Engineer: How does an antibody hold a site that mixes greasy side chains, open backbone and scattered charges? The target is a bacterial transposase IS110-like N-terminal domain-containing protein.

Target: MNFGPVAGIDVSKSFSDMCILSPDNQIFAQTKIYHDSTSMKHAEALLKKAADAFGSRPAVVMEATSHYHLSLFQFFSDCGYDVLVVNPLQSSSMKDFSI

Starting Fv: VH: QVQLVQSGAEVKKPGSSVKVSCKSSGGTFSYQVFSWVRQAPGQGLDWMGGIYVRNGKTAYAQKFQGRVTISADIFSNTAYMELNSLTSEDTAVYFCARRRADLSIAALAVWGQGTTVTVSS VL: QSALTQPPAVSGTPGQRVTISCSGSDSNPGIGNVNWYQQFPGTAPKLLIYSNRNRPSVVPDRFSGSKSGTSASLAISGLQSEDEAEYYCAAAMALLGIPVFGGGTQLTVL

Predicted structure:
Amino acid sequence: MNFGPVAGIDVSKSFSDMCILSPDNQIFAQTKIYHDSTSMKHAEALLKKAADAFGSRPAVVMEATSHYHLSLFQFFSDCGYDVLVVNPLQSSSMKDFSI
Amino acid sequence: QVQLVQSGAEVKKPGSSVKVSCKSSGGTFSYQVFSWVRQAPGQGLDWMGGIYVRNGKTAYAQKFQGRVTISADIFSNTAYMELNSLTSEDTAVYFCARRRADLSIAALAVWGQGTTVTVSS
Amino acid sequence: QSALTQPPAVSGTPGQRVTISCSGSDSNPGIGNVNWYQQFPGTAPKLLIYSNRNRPSVVPDRFSGSKSGTSASLAISGLQSEDEAEYYCAAAMALLGIPVFGGGTQLTVL
């Protein structure tokens, strides 16, 4: 259940895919994150656009991976976003997060 | 600048219901997410449920599911929480709270003053 | 039972630095970022820290937050008698935008 926009991040070794969903689960924006400063700042700019459109910052959701998610977690947390890291073993019961 | 003003204290008998109001001033009401949080005497904070005013979507904590109804009236800029089938264990202070648009959605930045509900036989 | 564990009480003397811990379960890495609230007796909670270490501008900079893994901490430097209050951590545990509160920590200033 969503109380606002949600950004789902599919984390992998080389890059991540981010999809921002409206509160009504419609795709607002998509981008790739290559884990460098430029692409992370671009991803945040899209999150800000979603915040302006829907009146609140998106919550950021990513799966725990070995360690590839840690830089993204730290970056978006330091920007002030709410970041939720989900356990992959629990993801089947949480597939209705619309990611 | 944003304020939440709640209705006054209530004394209720077991088996009855209570409806607490939370009037919002400042900001755009339709973009708001309201949460209701209660605190029994000497106890911690307990999230009851919330509403996204824009689409009327609600969520409730499992322990209150079936007994609580949360609503909002955009014409009066007021959120409501109704709790039915009261017992003495429902004696608590009931807070409304909301987020600020520039913070994370989980951050409850603005709180009402609280409404004391006493359930006594 | 709260899924976030806080010590029930901590104490300090004026001028000290004190910390209040907030621990989640290792089996539930779905604990999101941590927010901190201050509550004085008879009043509503007040947001101190959001998203682990971000501070609203109205909150003094002697309050700071941190998070490592499933553990979070609130630090109060230069402790003052007016800091005597109840402190709560909170996090989104299962659903976005739905906070789960820790049990609370009473801070006593000696």

Analyst: It must cover the nonpolar patches while satisfying the polar groups it buries. All structures and binding changes here are computed, not measured. Numbering runs sequentially along each chain.

Engineer: Light-chain P29 rests against target N87. Is P29->I a good idea for binding?

Analyst: Yes, predicted affinity rises sharply, and this mutant becomes the parent for further swaps. I29 has no stable contact, but light-chain I31 pairs backbones with target V85, and heavy-chain R54 gains a salt bridge to target D24. Light-chain N33 moves a hydrogen bond from the backbone of target Y81 to that of V83. Removing proline may let the loop settle along the target's strand.

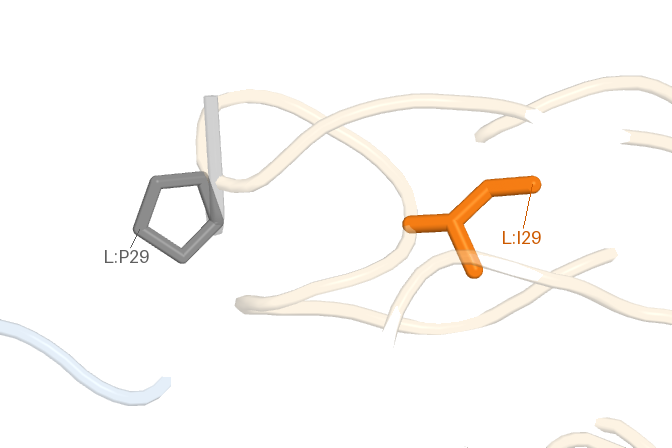
Light-chain P29->I, with the old binder overlaid on the new pose, the old side chain gray and the new orange; target residues, blue elsewhere, are too distant to draw. The close-ups each come from a single predicted structure, whose polar contacts are dashed; the text follows the consensus of the predictions, so the two can differ.

Engineer: Heavy-chain N55 grazes target N2. What does N55->V do to the interaction?

Analyst: It greatly loosens the modelled interaction. Valine only brushes target D24, and heavy-chain Y52 loses target G4. A branched, nonpolar residue may distort this loop.

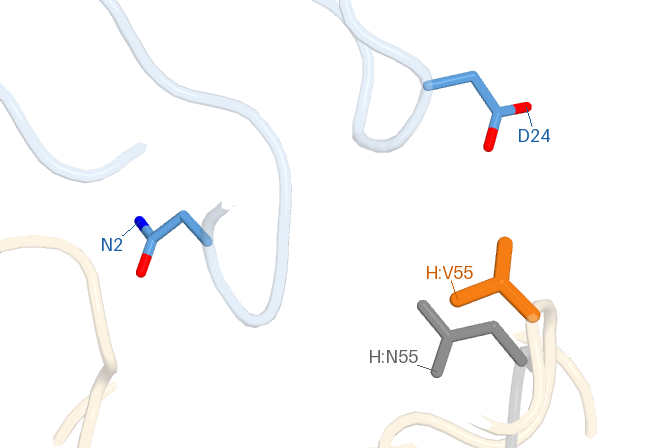
Heavy-chain N55->V with target N2 and D24.

Engineer: Light-chain G32 lightly touches target F73 and V83. Would G32->Q lose grip?

Analyst: Yes, its predicted grip is far weaker, and no reliable pose emerges. The loop may need glycine's small size or flexibility.

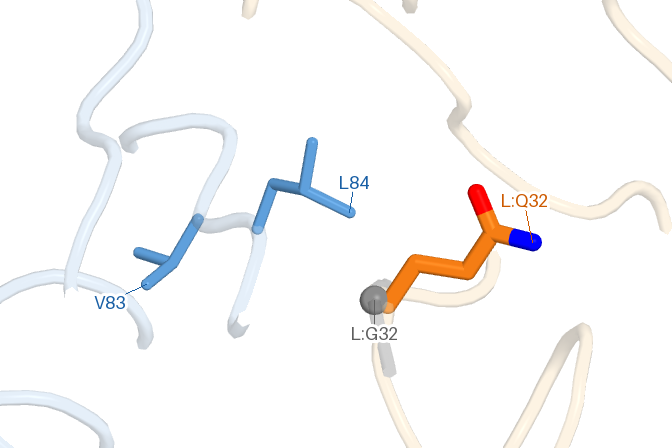
Light-chain G32->Q with target V83 and L84.

Engineer: Heavy-chain D102 hydrogen-bonds through its backbone to target R57. Is D102->W a good idea or a bad one?

Analyst: Bad; predicted binding drops steeply, leaving the pose uncertain. Bulk or the loss of negative charge near that arginine could be responsible.

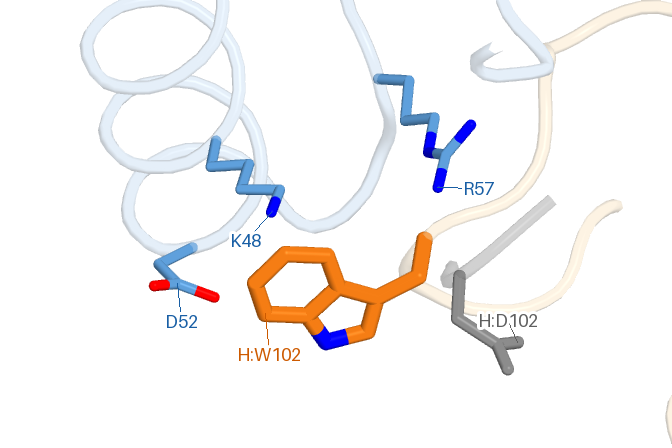
Heavy-chain D102->W with target K48, D52 and R57.

Engineer: Heavy-chain K57 lies against target M1. Say what K57->N does.

Analyst: It tightens the predicted interaction and joins light-chain P29->I in the parent. Asparagine keeps the M1 contact and adds a hydrogen bond to the backbone of target N2. Its short amide seems well placed for the target's N-terminal stretch.

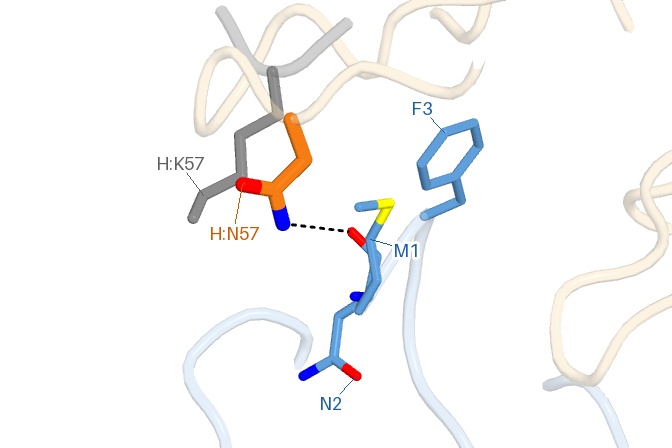
Heavy-chain K57->N with target M1, N2 and F3.

Engineer: The backbone of heavy-chain A106 hydrogen-bonds to target D82. Would A106->W weaken the hold?

Analyst: Yes, the modelled hold loosens. Tryptophan reaches target F3, but the D82 bond goes, and heavy-chain R99 bonds to the backbone of target G55 instead of F3. The ring probably disturbs more than it adds.

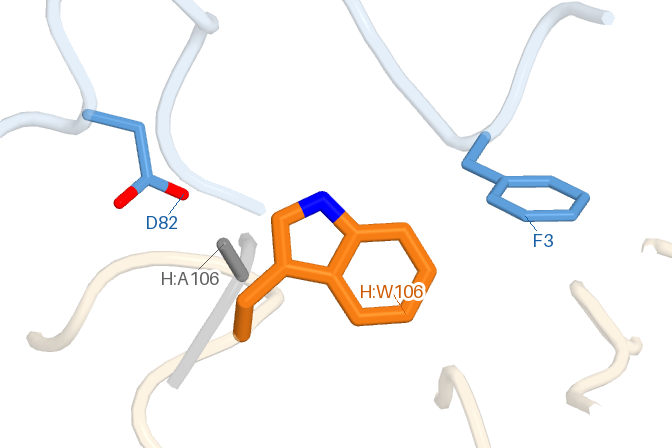
Heavy-chain A106->W with target F3 and D82.

Engineer: Heavy-chain Y31 leans on target F54 and G55. Is Y31->K a good idea?

Analyst: No, predicted binding drops. Lysine keeps both contacts and adds hydrogen bonds to the backbone of target D52 and A53. However, heavy-chain R54 and S104 stop touching target P23 and Y81, respectively. The new bonds may not repay the lost packing, though the contacts don't settle this.

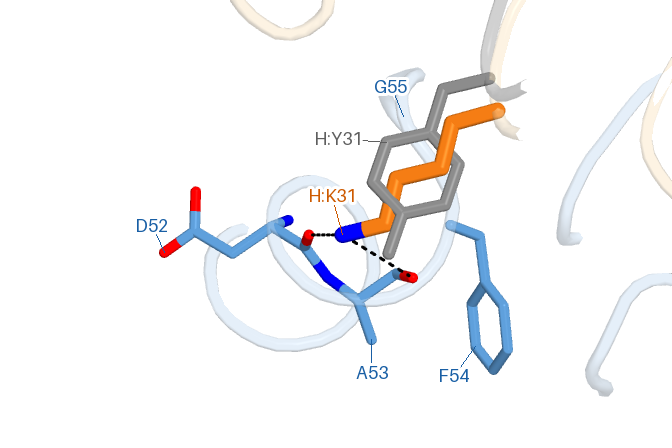
Heavy-chain Y31->K with target D52, A53, F54 and G55.

Engineer: Back at heavy-chain D102, with its backbone bond to target R57, what does D102->Q do?

Analyst: It severely loosens the computed interaction. Glutamine finds no lasting partner, heavy-chain I105 loses its backbone bond to target D82, and heavy-chain N57 leaves target M1. Since tryptophan also fares badly, aspartate's short reach or charge probably helps position this loop.

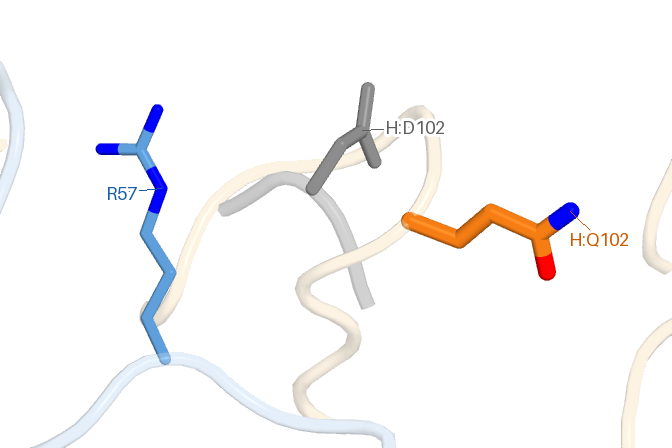
Heavy-chain D102->Q with target R57.

Engineer: Light-chain R53 forms a salt bridge with target D78. Would the R53->K mutant lose grip?

Analyst: Yes, its expected grip is much looser, with no dependable pose. Lysine keeps the charge, so arginine's reach and flat, multiply bonding tip likely matter.

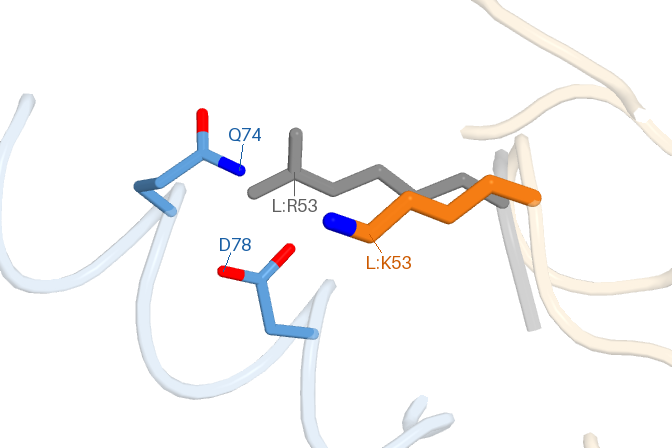
Light-chain R53->K with target Q74 and D78.

Engineer: Light-chain I31 sits against target L84 and V85, pairing backbones with the latter. Is I31->V good or bad for binding?

Analyst: Neither, really. Predicted binding holds about steady, and the parent keeps isoleucine. Valine stops packing against V85 but retains L84 and the backbone bond, suggesting that the extra carbon is dispensable.

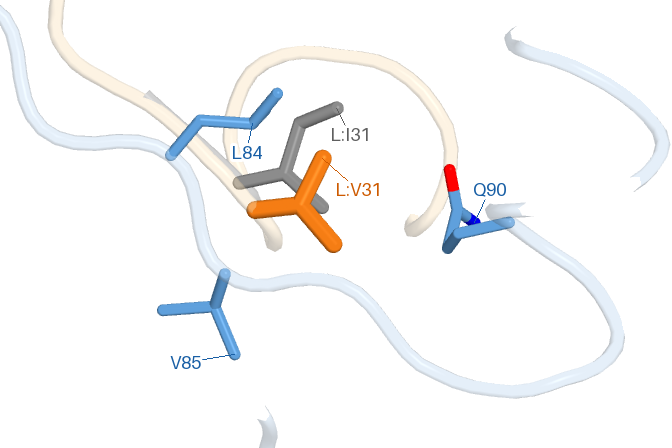
Light-chain I31->V with target L84, V85 and Q90.

Engineer: Heavy-chain A101 skims target G55, S56 and R57. How does A101->D affect the interaction?

Analyst: It is predicted to loosen it greatly. Aspartate makes no consistent contact, while heavy-chain R99 and I105 lose their bonds to target F3 and D82, respectively. An unpartnered charge may unsettle the loop, despite the target's nearby arginine.

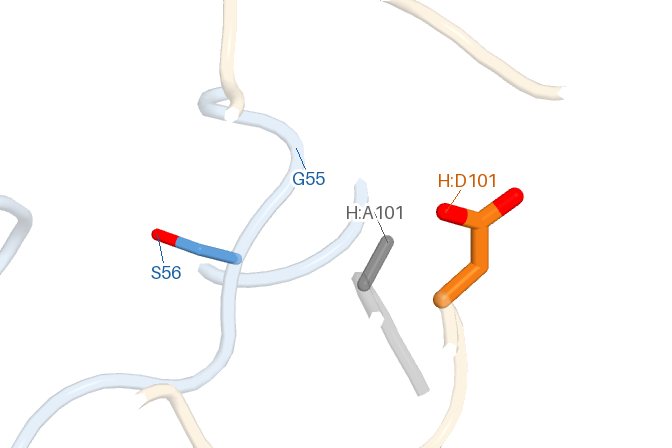
Heavy-chain A101->D with target G55 and S56.

Engineer: Heavy-chain G50 just reaches target F3. Would G50->D cost any grip?

Analyst: Yes, the modelled grip weakens a great deal. Aspartate presses on F3, the pose shifts, and heavy-chain R99 loses its bonds to target F3 and S56. A carboxylate probably crowds the ring's nonpolar seat.

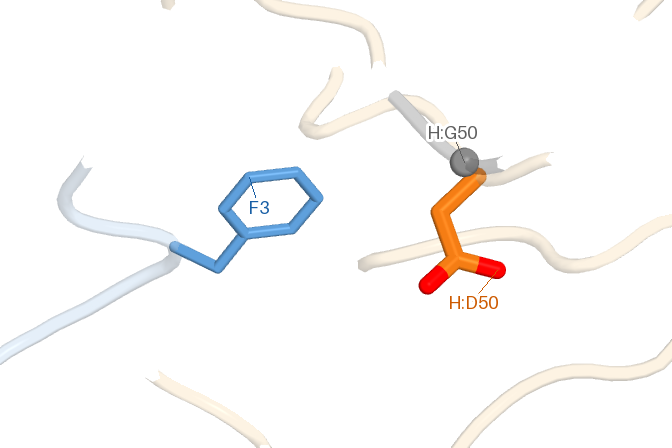
Heavy-chain G50->D with target F3.

Engineer: Heavy-chain S104 nestles against target Y81 and D82, hydrogen-bonding to the latter. Is S104->R a good idea?

Analyst: No, predicted binding falls sharply, and no trustworthy pose remains. Arginine could complement the acid, but is probably too large for serine's niche.

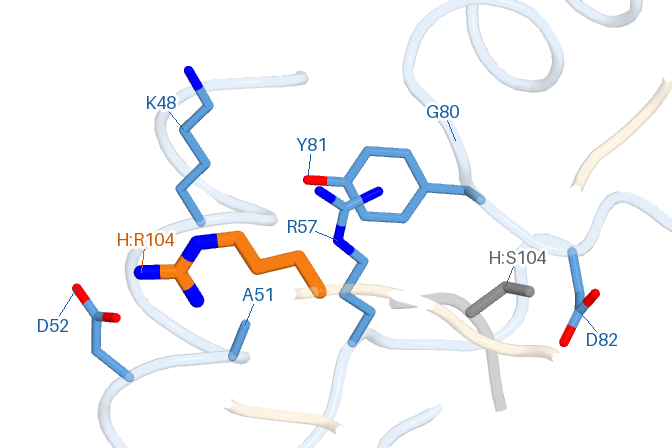
Heavy-chain S104->R, overlaid on the parent's pose, with target residues including R57, Y81 and D82.

Engineer: Light-chain L96 covers target M1, N2 and F3. What does L96->N do?

Analyst: It loosens the predicted interaction. Asparagine merely brushes M1, and its polar amide is likely a poor match for methionine and phenylalanine.

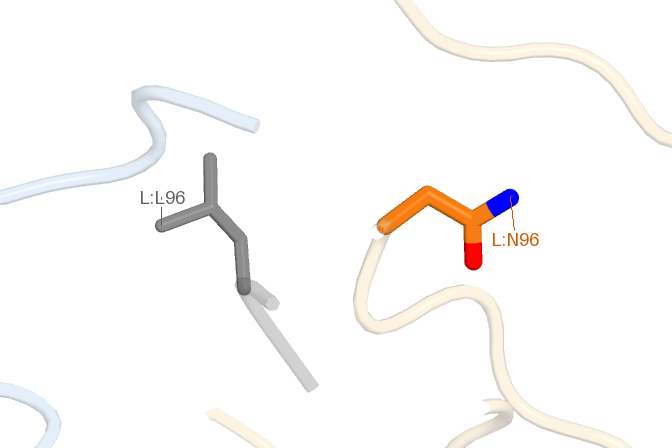
Light-chain L96->N, with the old binder overlaid on the new pose and no target residue near enough to draw.

Engineer: Heavy-chain R99 hydrogen-bonds to target S56 and the backbone of target F3. Would R99->N lose grip?

Analyst: Yes, its computed grip is far looser, and its pose is unresolved. Asparagine is presumably too short to bridge those partners.

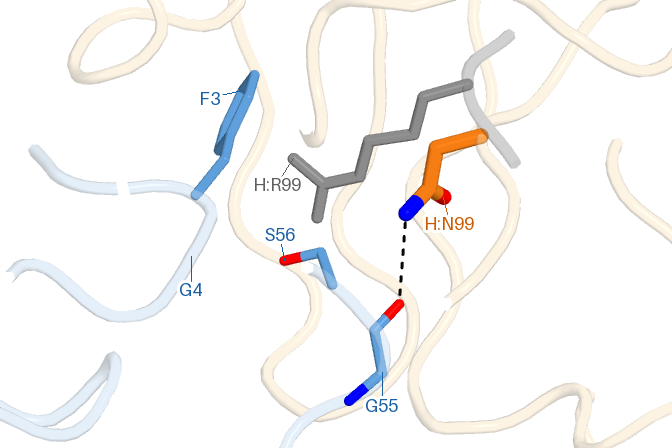
Heavy-chain R99->N with target F3, G4, G55 and S56.

Engineer: Which design comes out best?

Analyst: The one carrying light-chain P29->I and heavy-chain K57->N. It is predicted to bind far better than the start, with moderate confidence in its interface.

Sequence: VH: QVQLVQSGAEVKKPGSSVKVSCKSSGGTFSYQVFSWVRQAPGQGLDWMGGIYVRNGNTAYAQKFQGRVTISADIFSNTAYMELNSLTSEDTAVYFCARRRADLSIAALAVWGQGTTVTVSS VL: QSALTQPPAVSGTPGQRVTISCSGSDSNIGIGNVNWYQQFPGTAPKLLIYSNRNRPSVVPDRFSGSKSGTSASLAISGLQSEDEAEYYCAAAMALLGIPVFGGGTQLTVL

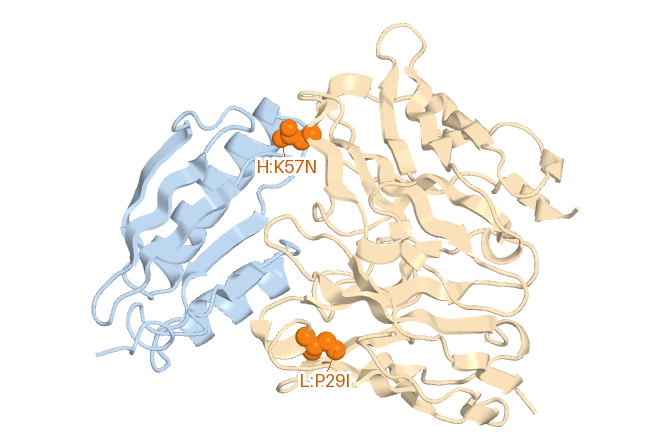
The final complex, with the target pale blue, the binder pale orange and the changed side chains as orange spheres.

Engineer: So what does this target want from a binder?

Analyst: The predictions favor a nonpolar seat for target F3, built from heavy-chain V33, Y52 and A59 and light-chain L96, with heavy-chain G50 leaving room. They favor asparagines at heavy-chain 55 and 57 for the target's N-terminal backbone, tyrosine at heavy-chain 31, and arginines at heavy-chain 99 and light-chain 53 for long-reaching polar bonds.

In the light chain, they prefer isoleucine over proline at 29, isoleucine or valine at 31 along the target's strand, and glycine at 32. Heavy-chain A101, D102, S104 and A106 are best kept compact, so that their loop can bond to target R57 and D82. Avoid added bulk or new charges there, and avoid buying fresh contacts at the cost of that hydrogen-bond network.